Reading an antibody's grip on a PqqD family chaperone

The surface at stake here is an edge strand and a neighbouring helix on a small bacterial protein, the PqqD family chaperone of lasso peptide biosynthesis from Desulfobacteraceae. The strand runs through Thr31, Tyr32, Ser33, Gly34 and Leu35 to Asp36. The helix offers Asp73, Ser76, Phe77, Asp80, Leu81, Ser83 and Asp84. It is a mixed patch: exposed backbone, some greasy side chains, and a good deal of negative charge.

The binder is an antibody Fv, with a heavy chain (HC) and a light chain (LC). HC CDR-H2 lies across strand and helix, while LC CDR-L3 reaches the helix end and Thr31. Residues marked HC or LC belong to the binder; all others named are the target's. Numbering simply counts along each chain.

Target: MILDTKVTRSDEVLTSEVDGEVVMMSIDAGTYSGLDAIGSKIWELLEKPITVSEICDIMMSRYDVERDVCEKDVLSFLEDLASDNTIRIVDADR

Starting binder: VH: QVQLQHSGGGLEQPGGSLRISCAASGFTHTNLESSWVRQAPGKGLQWVSTISASSRVFHYADSVRGRFTVSRDTSKNMVYLQMNSLRVEDTALYYCVKRDGVKQFWGQGTLVTVSS VL: DIQMTQSPATLSVSPGETVTLSCRASQSINNKLAWYRHKAGQAPMILVSGASTLQSGAPARFSGSGYGTEFTLTITSLQSEDFAVYYCLQWYRQEWTFGQGTKVEVK

In silico complex, binder last:
Amino acid sequence: MILDTKVTRSDEVLTSEVDGEVVMMSIDAGTYSGLDAIGSKIWELLEKPITVSEICDIMMSRYDVERDVCEKDVLSFLEDLASDNTIRIVDADR
Amino acid sequence: QVQLQHSGGGLEQPGGSLRISCAASGFTHTNLESSWVRQAPGKGLQWVSTISASSRVFHYADSVRGRFTVSRDTSKNMVYLQMNSLRVEDTALYYCVKRDGVKQFWGQGTLVTVSS
Amino acid sequence: DIQMTQSPATLSVSPGETVTLSCRASQSINNKLAWYRHKAGQAPMILVSGASTLQSGAPARFSGSGYGTEFTLTITSLQSEDFAVYYCLQWYRQEWTFGQGTKVEVK
């Protein structure tokens, strides 16, 4: 996954919000997952297809963070979500 | 040399609380996907909880949801499992496990006993 | 969740024999499967990960194969330390699932 990679939410997750934090439930797995406060803010941006670079631009406008730190942190989080199939990669040209 | 050192195990009563810890040393990467796995007496291995490499995603087995909380202190290279509302069936040897790609590293385990 | 079914439940064999253990996943896990040997009183020892990649420190007599839903572990020329319980683990999801185990015991 690189800065130009476009991602969006998978259709296969049920979510709710408790005190500003996202809770995910997998009906098939019978398990529960959660996101922290920063992860939940990034999750809001994933409602529609968005590039990693665009996520970083928005997060830097909200938080006092260096670009390289933001990019590493956002990429690491998105890789966690992709490994769980809660997000999907979208073809940027189509 | 990679090492995972456990601490915090012991004896508790049903309804009590306990925190167990896993200290990591010798790893090239500071934040790895980290899991707690337990084995009750006479039983197989059971996954309990995972904290993701980013520390922003948390997962729990249904049997511990709402009672156990996994967390990380990256400055100390520590992973914790806070166990509340303990039950007799939570009695087990608890292992800390870290995954780095195909590699997985196990601690030696810490015993948690819950009995009246 | 992804269910992992191991067979046989128990295997009675003599030292020096070759055995094959099976693990089946309820859905495709690609190659995201690991095999462990677990002797009482010790932490589980990883033998194979990525379905077929022998792990550092694991004896060369262990080999794994499979992809998708069907996986095997082969142990050639069983040694005394190989009489133990063997587990498969899927790590395709962060919510891990272990098989119930196969006990390999001396005949």

The structures and the binding outcomes below were all computed; no laboratory measurement backs them, and whether any design truly binds is unknown. Each design was compared with the best so far, the parent.

The first design combined HC Ser52→Ile + HC Ser55→Lys + LC Arg93→Val. HC Ser52, in CDR-H2, hydrogen-bonded to Asp80 and packed against it. HC Ser55 came only marginally near Asp36 and Asp80, as did LC Arg93, in CDR-L3, near Ser26 and Asp84. Due to these replacements, the predicted interaction was severely undermined, and the parent stayed. No trustworthy docked arrangement emerged, so there were no new contacts to read. Isoleucine cannot replace serine's hydrogen bond, which may have contributed.

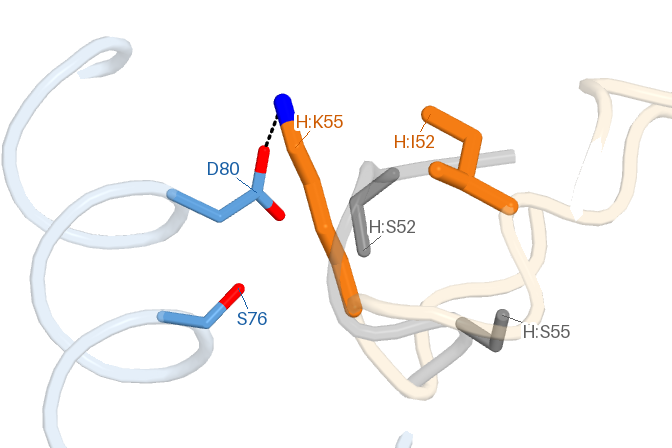
HC Ser52→Ile and HC Ser55→Lys, with the old side chains in gray, the new ones in orange, and the target's Ser76 and Asp80 in blue. Each close-up shows one of several predicted models, with close polar atoms joined by dashes; some don't hold up in repeat predictions, and the text doesn't count them.

Next came HC Ser54→Thr + HC Val57→Leu + LC Gln94→Glu. HC Ser54 packed on Ser76 and Phe77 and hydrogen-bonded to Asp80 through both side chain and backbone. HC Val57 packed on Leu35 and Phe77. LC Gln94 hydrogen-bonded to Ser83, Asp84 and the backbone of Asp80. Binding to the target was predicted to be greatly impaired, and the parent was kept. The model gave no reliable placement. A likely contributor was glutamate's negative charge beside Asp80 and Asp84, though the three changes cannot be separated.

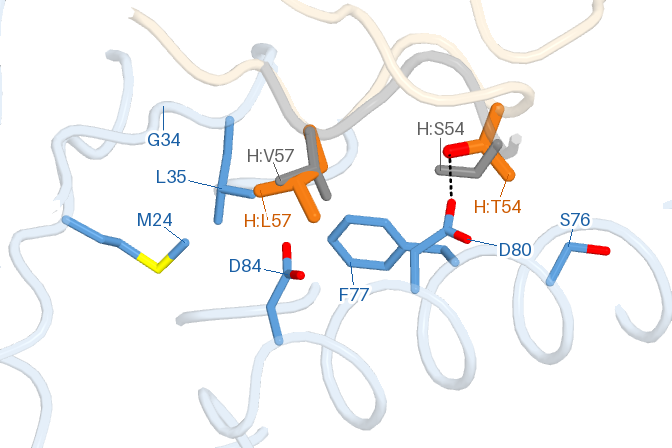
HC Val57→Leu and HC Ser54→Thr near the target's Leu35, Ser76, Phe77 and Asp80.

The following design carried HC Arg56→Val + HC Phe58→Tyr + LC Glu95→Gln. HC Arg56 formed salt bridges with Asp36 and Asp73, packed on Asp36, Ile38 and Phe77, and paired backbone to backbone with Asp36. HC Phe58 paired the same way with Gly34 and packed on Gly34, Leu35 and Asp36. LC Glu95 hydrogen-bonded to Thr31 but sat near the like-charged Asp84. The binding verdict was a prediction of much worse, so the parent stood. With the binder's position unresolved, the best guess is that valine's lack of charge cost the salt bridges.

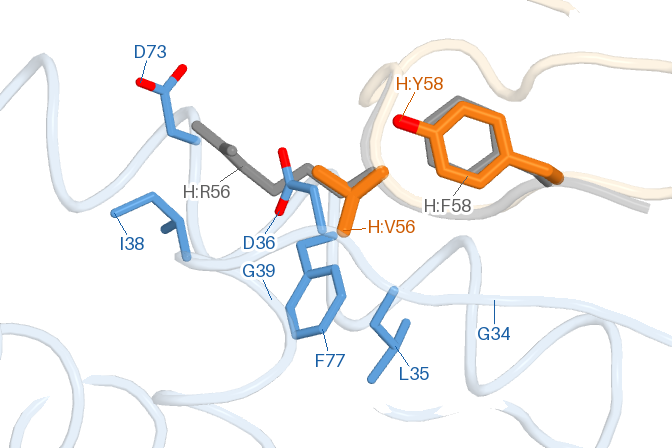
HC Arg56→Val and HC Phe58→Tyr near the target's Gly34, Leu35, Asp36, Asp73 and Phe77.

LC Tyr92→Lys was made alone. This CDR-L3 tyrosine lay at the margin of the interface, close to Ser83 and Asn85 without firm contact. Following the replacement, predicted binding was essentially unaltered, and the parent was retained. Lysine made only a marginal approach to Ser83. With so little contact before or after, a neutral result is unsurprising.

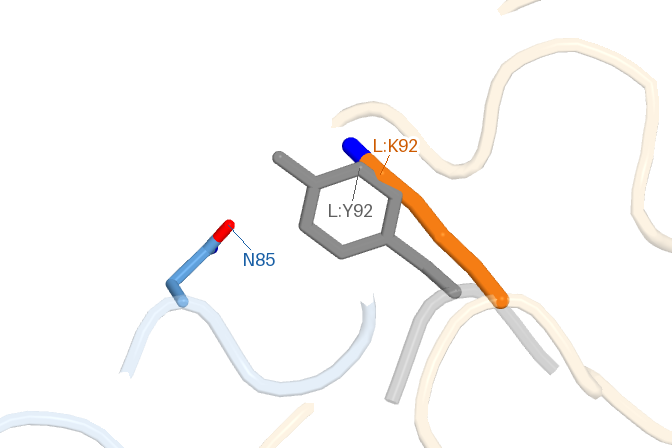
LC Tyr92→Lys near the target's Asn85.

HC Arg56→Lys + HC Val57→Asn + LC Gln94→Tyr then altered three residues already met: the arginine bridging Asp36 and Asp73, the valine on Leu35 and Phe77, and the glutamine bonded around Asp80, Ser83 and Asp84. Due to the combination, the predicted interaction was heavily undermined; the parent remained. Again the complex could not be placed with confidence. Lysine keeps the positive charge, so charge loss is no explanation; small, polar asparagine may have suited the greasy contact poorly.

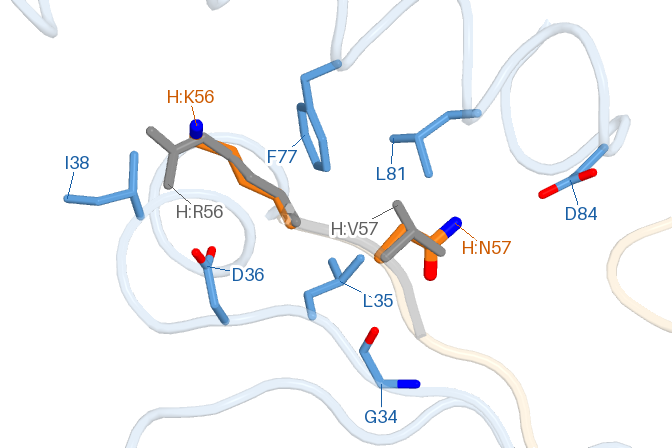
HC Arg56→Lys and HC Val57→Asn near the target's Leu35, Asp36, Ile38 and Phe77.

HC Ser52→Tyr + HC Ala53→Gln + HC Phe58→Tyr changed the serine bonded to Asp80, an alanine just within reach of Ser76 and Asp80, and the phenylalanine lying on the strand. Predicted binding was far poorer, and the parent carried on. No dependable interface could be described. Tyrosine is much larger than serine, so crowding at HC 52 is possible, but the grouping leaves the cause open.

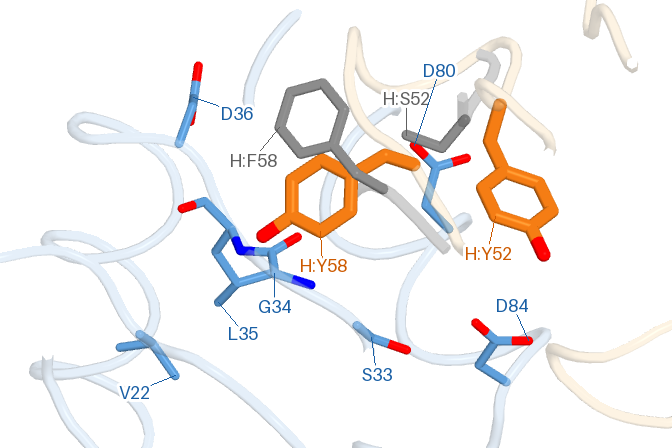
HC Phe58→Tyr and HC Ser52→Tyr, laid onto the earlier design's pose, near the target's Gly34, Leu35, Asp36 and Asp80.

HC Ser54→Thr + HC Val57→Glu + HC Phe58→Tyr touched the serine contacting Ser76, Phe77 and Asp80, the valine on Leu35 and Phe77, and the same strand-facing phenylalanine. The verdict for this trio was predicted binding much worsened, leaving the parent in place. The contacts could not be modelled reliably. Glutamate puts a negative charge where valine had made greasy contacts, on a surface already rich in acid, which plausibly hurt.

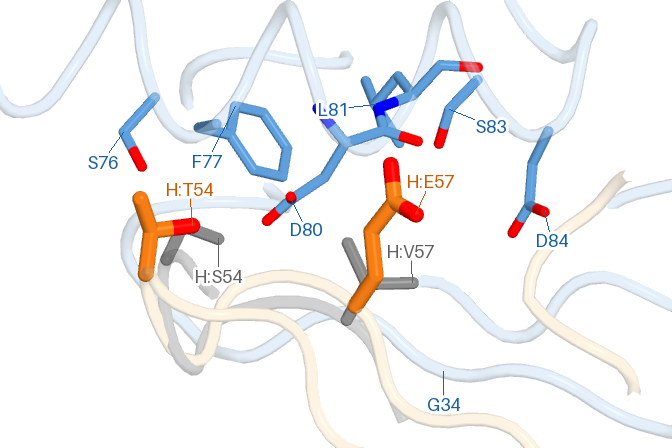
HC Ser54→Thr and HC Val57→Glu, laid onto the earlier design's pose, near the target's Ser76, Phe77, Asp80 and Asp84.

HC Arg56→Tyr tested the arginine by itself, with its salt bridges to Asp36 and Asp73 and its packing on Asp36, Ile38 and Phe77. Following this one replacement, predicted binding was strongly reduced, and the parent was kept. The new side chain's contacts could not be established. Tyrosine offers bulk and a hydroxyl but no positive charge, so lost attraction to the acids is the likeliest reason.

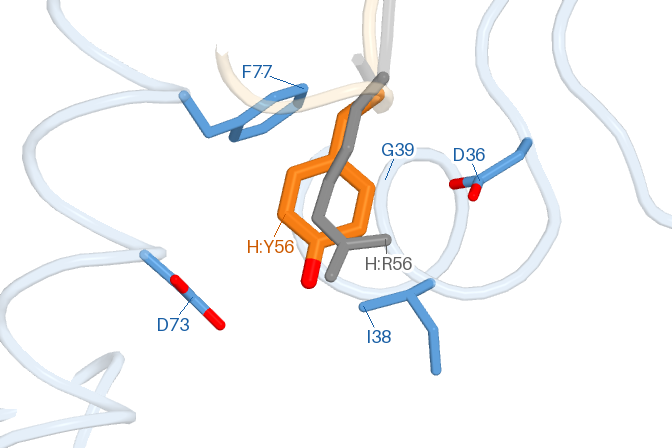
HC Arg56→Tyr near the target's Asp36, Ile38, Asp73 and Phe77.

LC Glu95→Ala was also made alone. The glutamate hydrogen-bonded to Thr31 and packed on it, with Asp84's matching charge nearby. Due to the replacement, the interaction was predicted to be reinforced, and this design became the new parent. Alanine gave up the hydrogen bond but still packed on Thr31, where HC Trp47, a framework residue, now packed too. Relief from repulsion by Asp84 probably outweighed the lost bond.

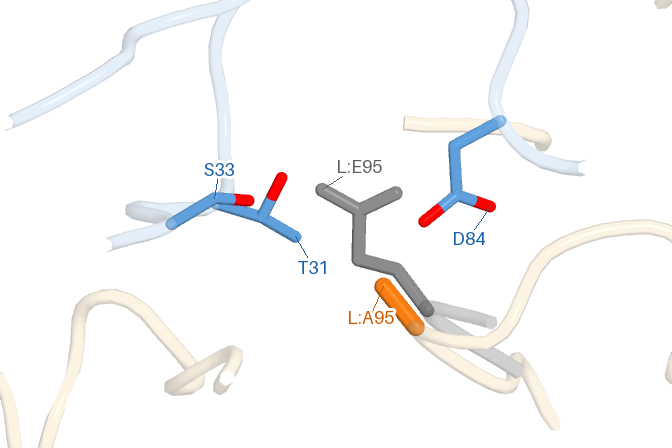
LC Glu95→Ala near the target's Thr31, Ser33 and Asp84.

On that parent, HC Ser55→Ile + HC Arg56→Trp + HC Val57→Ile was tried. HC Ser55 only neared Asp36; HC Arg56 now had its salt bridge with Asp36 alone, plus its packing and backbone pairing; HC Val57 still lay on Leu35 and Phe77. Binding under these replacements was predicted to be drastically impaired, and the parent held. The docked arrangement was too uncertain to interpret. Tryptophan's missing positive charge is a reasonable suspect.

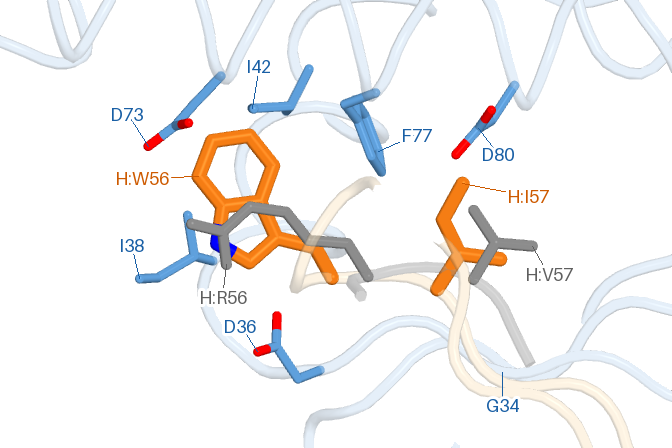
HC Arg56→Trp and HC Val57→Ile near the target's Asp36, Ile38, Asp73 and Phe77.

HC Ser55→Arg + HC Val57→Tyr + HC Phe58→Tyr followed, changing the marginal serine, the valine on Leu35 and Phe77, and the phenylalanine on Gly34, Leu35 and Asp36. The verdict was improved predicted binding, and the trio was carried forward. HC Tyr57 packed on Met24, Leu35, Asp80, Leu81 and Asp84, and hydrogen-bonded to Asp84. HC Tyr58 kept its backbone pairing with Gly34 and added a bond to Leu35's backbone, while HC Arg55 stayed marginal. HC His59 lost its bond to Asp84 but packed on Ser33. Tyrosine's mix of aromatic surface and polar hydroxyl plausibly helped at HC 57, though no single change can claim the gain.

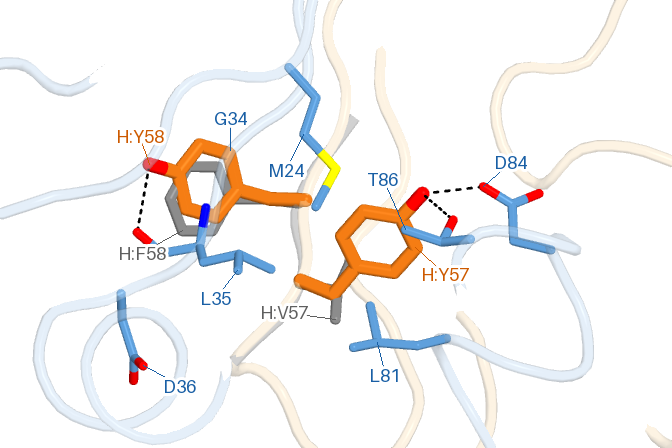
HC Val57→Tyr and HC Phe58→Tyr near the target's Met24, Gly34, Leu35, Leu81 and Asp84.

HC Ser52→Tyr + HC Ser54→Ala + LC Tyr92→Glu was built on the new parent. The two serines both hydrogen-bonded to Asp80, and HC Ser54 also packed on Ser76 and Phe77. LC Tyr92 now hydrogen-bonded to Asn85. Following the replacements, predicted binding was sharply reduced, and the parent was unchanged. No convincing interface formed. Alanine cannot supply the serine side chain's hydrogen bond, one plausible loss among three changes.

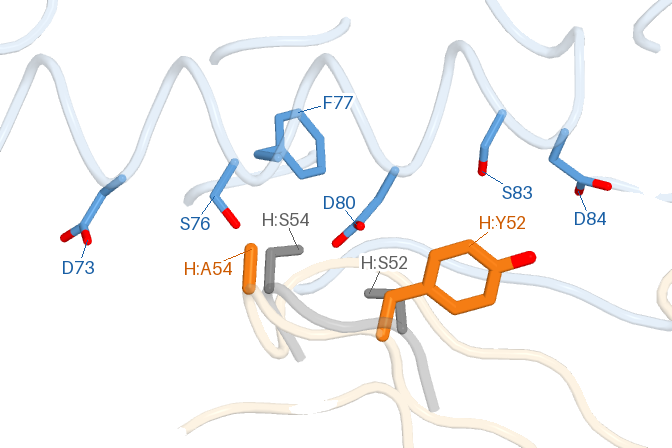
HC Ser54→Ala and HC Ser52→Tyr near the target's Ser76, Phe77, Asp80 and Ser83.

HC Ala53→Arg + HC Arg55→Ser + HC Tyr58→Phe came next, two of them returning to starting residues. HC Ala53 hydrogen-bonded to Asp80 through its backbone, HC Arg55 was marginal, and HC Tyr58 bonded to the backbone of Leu35. Due to this set, the predicted interaction was reinforced, making it the new parent. HC Arg53 kept the backbone bond, HC Ser55 stayed marginal, and HC Phe58 gave up its side-chain bond but packed on Asp36 again. The contacts do not clearly explain the gain; a positive charge near Asp80 may have helped.

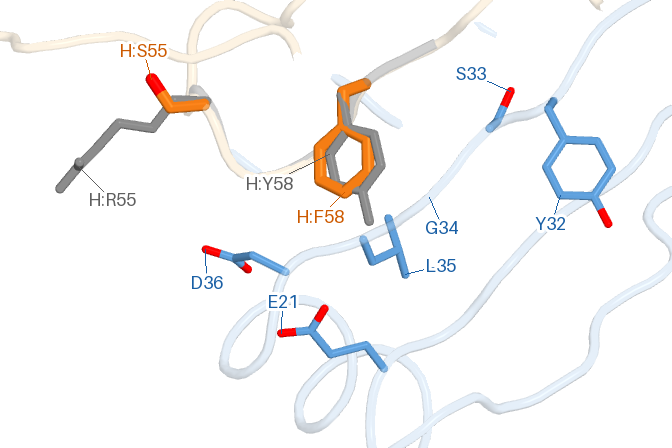
HC Tyr58→Phe and HC Arg55→Ser near the target's Ser33, Gly34, Leu35 and Asp36.

HC Ser55→Gly removed the side chain from that marginal position near Asp36 and Asp80. Binding was predicted to be preserved, about level with the parent, which was kept. Glycine sat equally lightly there, and packing of LC Asp1 on Gly30 disappeared. A side chain making so little contact had little to lose.

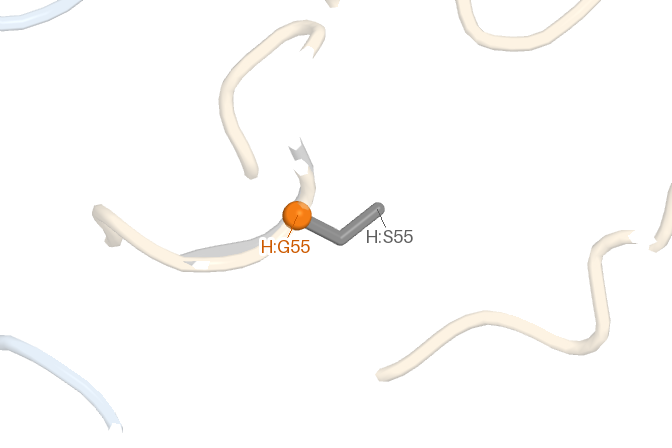
HC Ser55→Gly, with no target residue close enough to be drawn.

HC His59→Tyr replaced a histidine that hydrogen-bonded to Ser33 and packed on it. The verdict was much worsened predicted binding, so the parent stayed. Yet the tyrosine packed on Ser33 and Asp84 and hydrogen-bonded to Asp84. HC Tyr57 gained packing on Ser33, and LC Asp1 exchanged a backbone bond to Asp28 for backbone pairing with Ala29. HC Trp47 lost its packing on Thr31, and HC Arg53 its backbone bond to Asp80. Those losses may matter, but the contacts alone do not account for so large a drop.

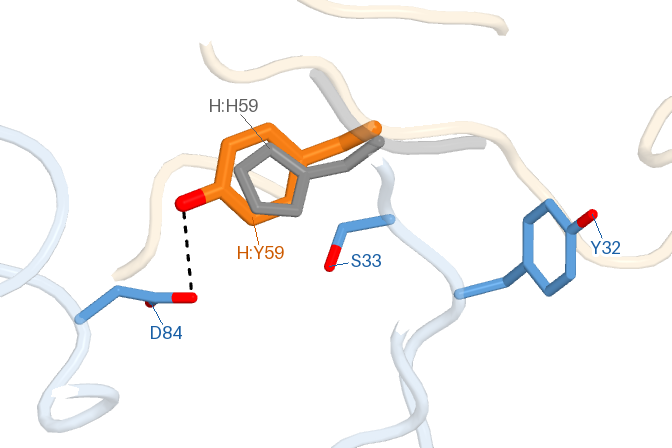
HC His59→Tyr near the target's Tyr32, Ser33 and Asp84.

HC Arg53→Ala + HC Tyr57→Val + LC Ala95→Pro changed the arginine with its backbone bond to Asp80, the tyrosine now bonded to both Asp84 and Thr86, and the alanine on Thr31. Following them, predicted binding was greatly reduced, and the parent remained. HC Val57 returned to Leu35 and Phe77, HC Ala53 barely reached Asp80, and LC Pro95 packed on Ala29 and Thr31. HC His59 regained a bond to Asp84, but HC Phe58 lost packing on Gly34, and LC Asp1 lost contacts with Asp28 and Gly30. Valine cannot make tyrosine's hydrogen bonds, a probable part of the cost.

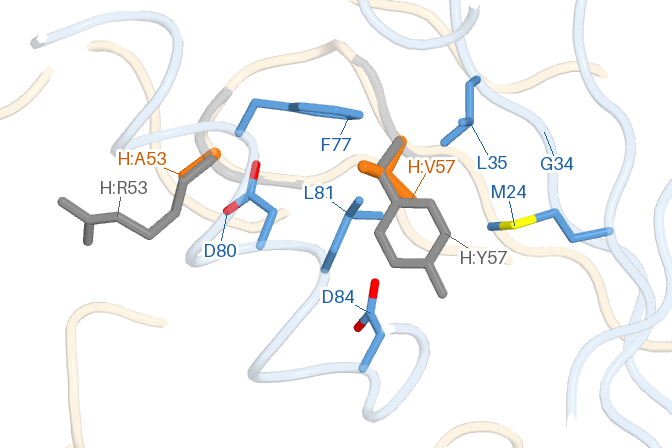
HC Tyr57→Val and HC Arg53→Ala near the target's Leu35, Phe77, Asp80, Leu81 and Asp84.

HC Ser54→Ala + HC Arg56→Val + HC Tyr57→Ser altered three central CDR-H2 contacts: the serine on Ser76, Phe77 and Asp80, the arginine bridging Asp36, and the tyrosine spanning Leu35, Asp80, Leu81 and Asp84. Due to this trio, the predicted interaction was profoundly undermined; the parent stood. The binder could not be located securely. Losing both arginine's charge and tyrosine's aromatic surface probably contributed.

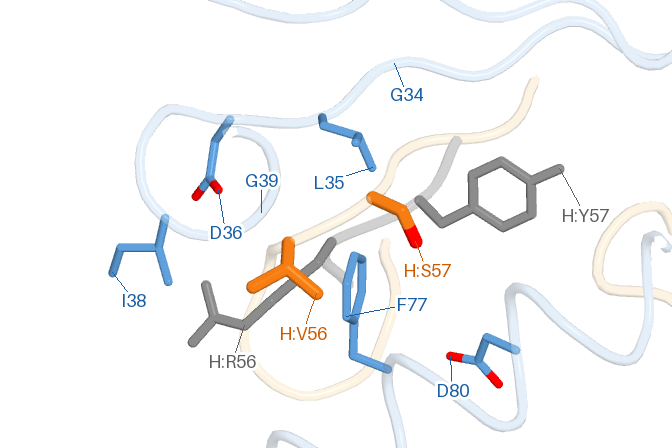
HC Arg56→Val and HC Tyr57→Ser near the target's Leu35, Asp36, Ile38, Phe77 and Asp80.

HC Arg53→Gly + HC Phe58→Met + LC Gln94→Leu replaced the arginine bonded to Asp80 through its backbone, the phenylalanine along Gly34, Leu35 and Asp36, and the glutamine bonded around Asp80, Ser83 and Asp84. Binding was predicted to be far weaker, and the parent was kept. No settled arrangement was available to inspect. Leucine cannot make glutamine's side-chain hydrogen bonds, a likely but unisolated factor.

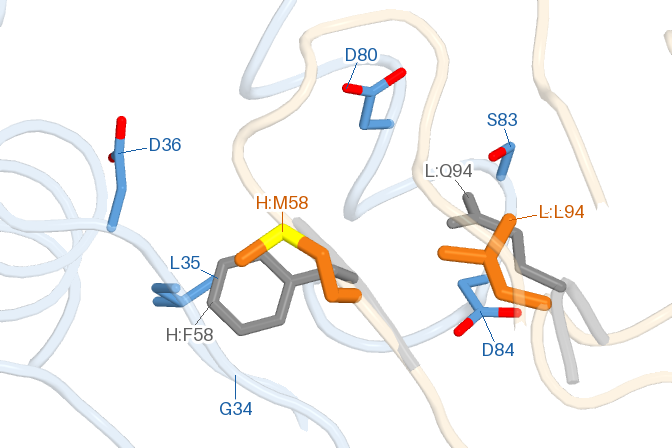
HC Phe58→Met and LC Gln94→Leu, laid onto the earlier design's pose, near the target's Gly34, Leu35, Asp80, Ser83 and Asp84.

The overall best was therefore the design that introduced HC Arg53 and restored HC Ser55 and HC Phe58. It differs from the start by HC Ala53→Arg, HC Val57→Tyr and LC Glu95→Ala, and its predicted binding is far better.

Final binder: VH: QVQLQHSGGGLEQPGGSLRISCAASGFTHTNLESSWVRQAPGKGLQWVSTISRSSRYFHYADSVRGRFTVSRDTSKNMVYLQMNSLRVEDTALYYCVKRDGVKQFWGQGTLVTVSS VL: DIQMTQSPATLSVSPGETVTLSCRASQSINNKLAWYRHKAGQAPMILVSGASTLQSGAPARFSGSGYGTEFTLTITSLQSEDFAVYYCLQWYRQAWTFGQGTKVEVK

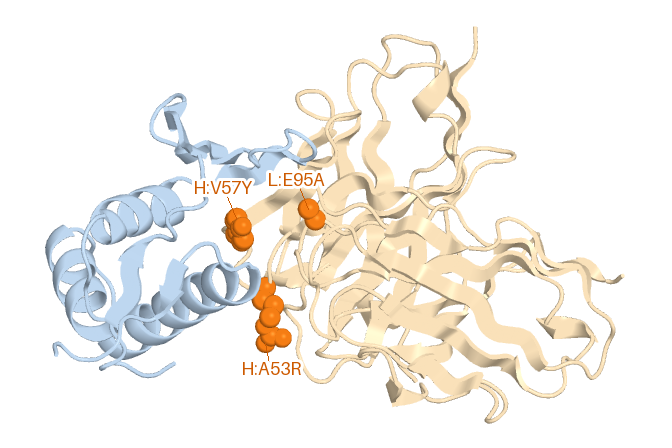
The whole final complex, with the target in pale blue, the binder in pale orange, and the side chains that differ from the start as orange spheres.

What does this target want from a binder? The predictions favor a positively charged arginine at HC 56, facing Asp36; replacing it with tyrosine alone was costly, and even lysine appeared only in a failed combination. They favor histidine at HC 59 over tyrosine, for reasons the contacts leave unclear. At HC 57, a tyrosine that covers Leu35 and Leu81 while bonding to Asp84 looks best, though it arrived with partners. An aromatic residue suits HC 58: both phenylalanine and tyrosine appeared in improved designs.

Small, polar serines at HC 52 and 54 fit Asp80, and glutamine at LC 94 fits Asp80, Ser83 and Asp84, but their replacements were never tested alone. Arginine at HC 53 is promising on the same terms. HC 55 is forgiving, with glycine matching serine, and LC 92 accepted lysine in the starting design. At LC 95, small, uncharged alanine is favored over glutamate. Above all, avoid adding negative charge near Asp80 and Asp84, and be wary of changing several central CDR-H2 contacts at once.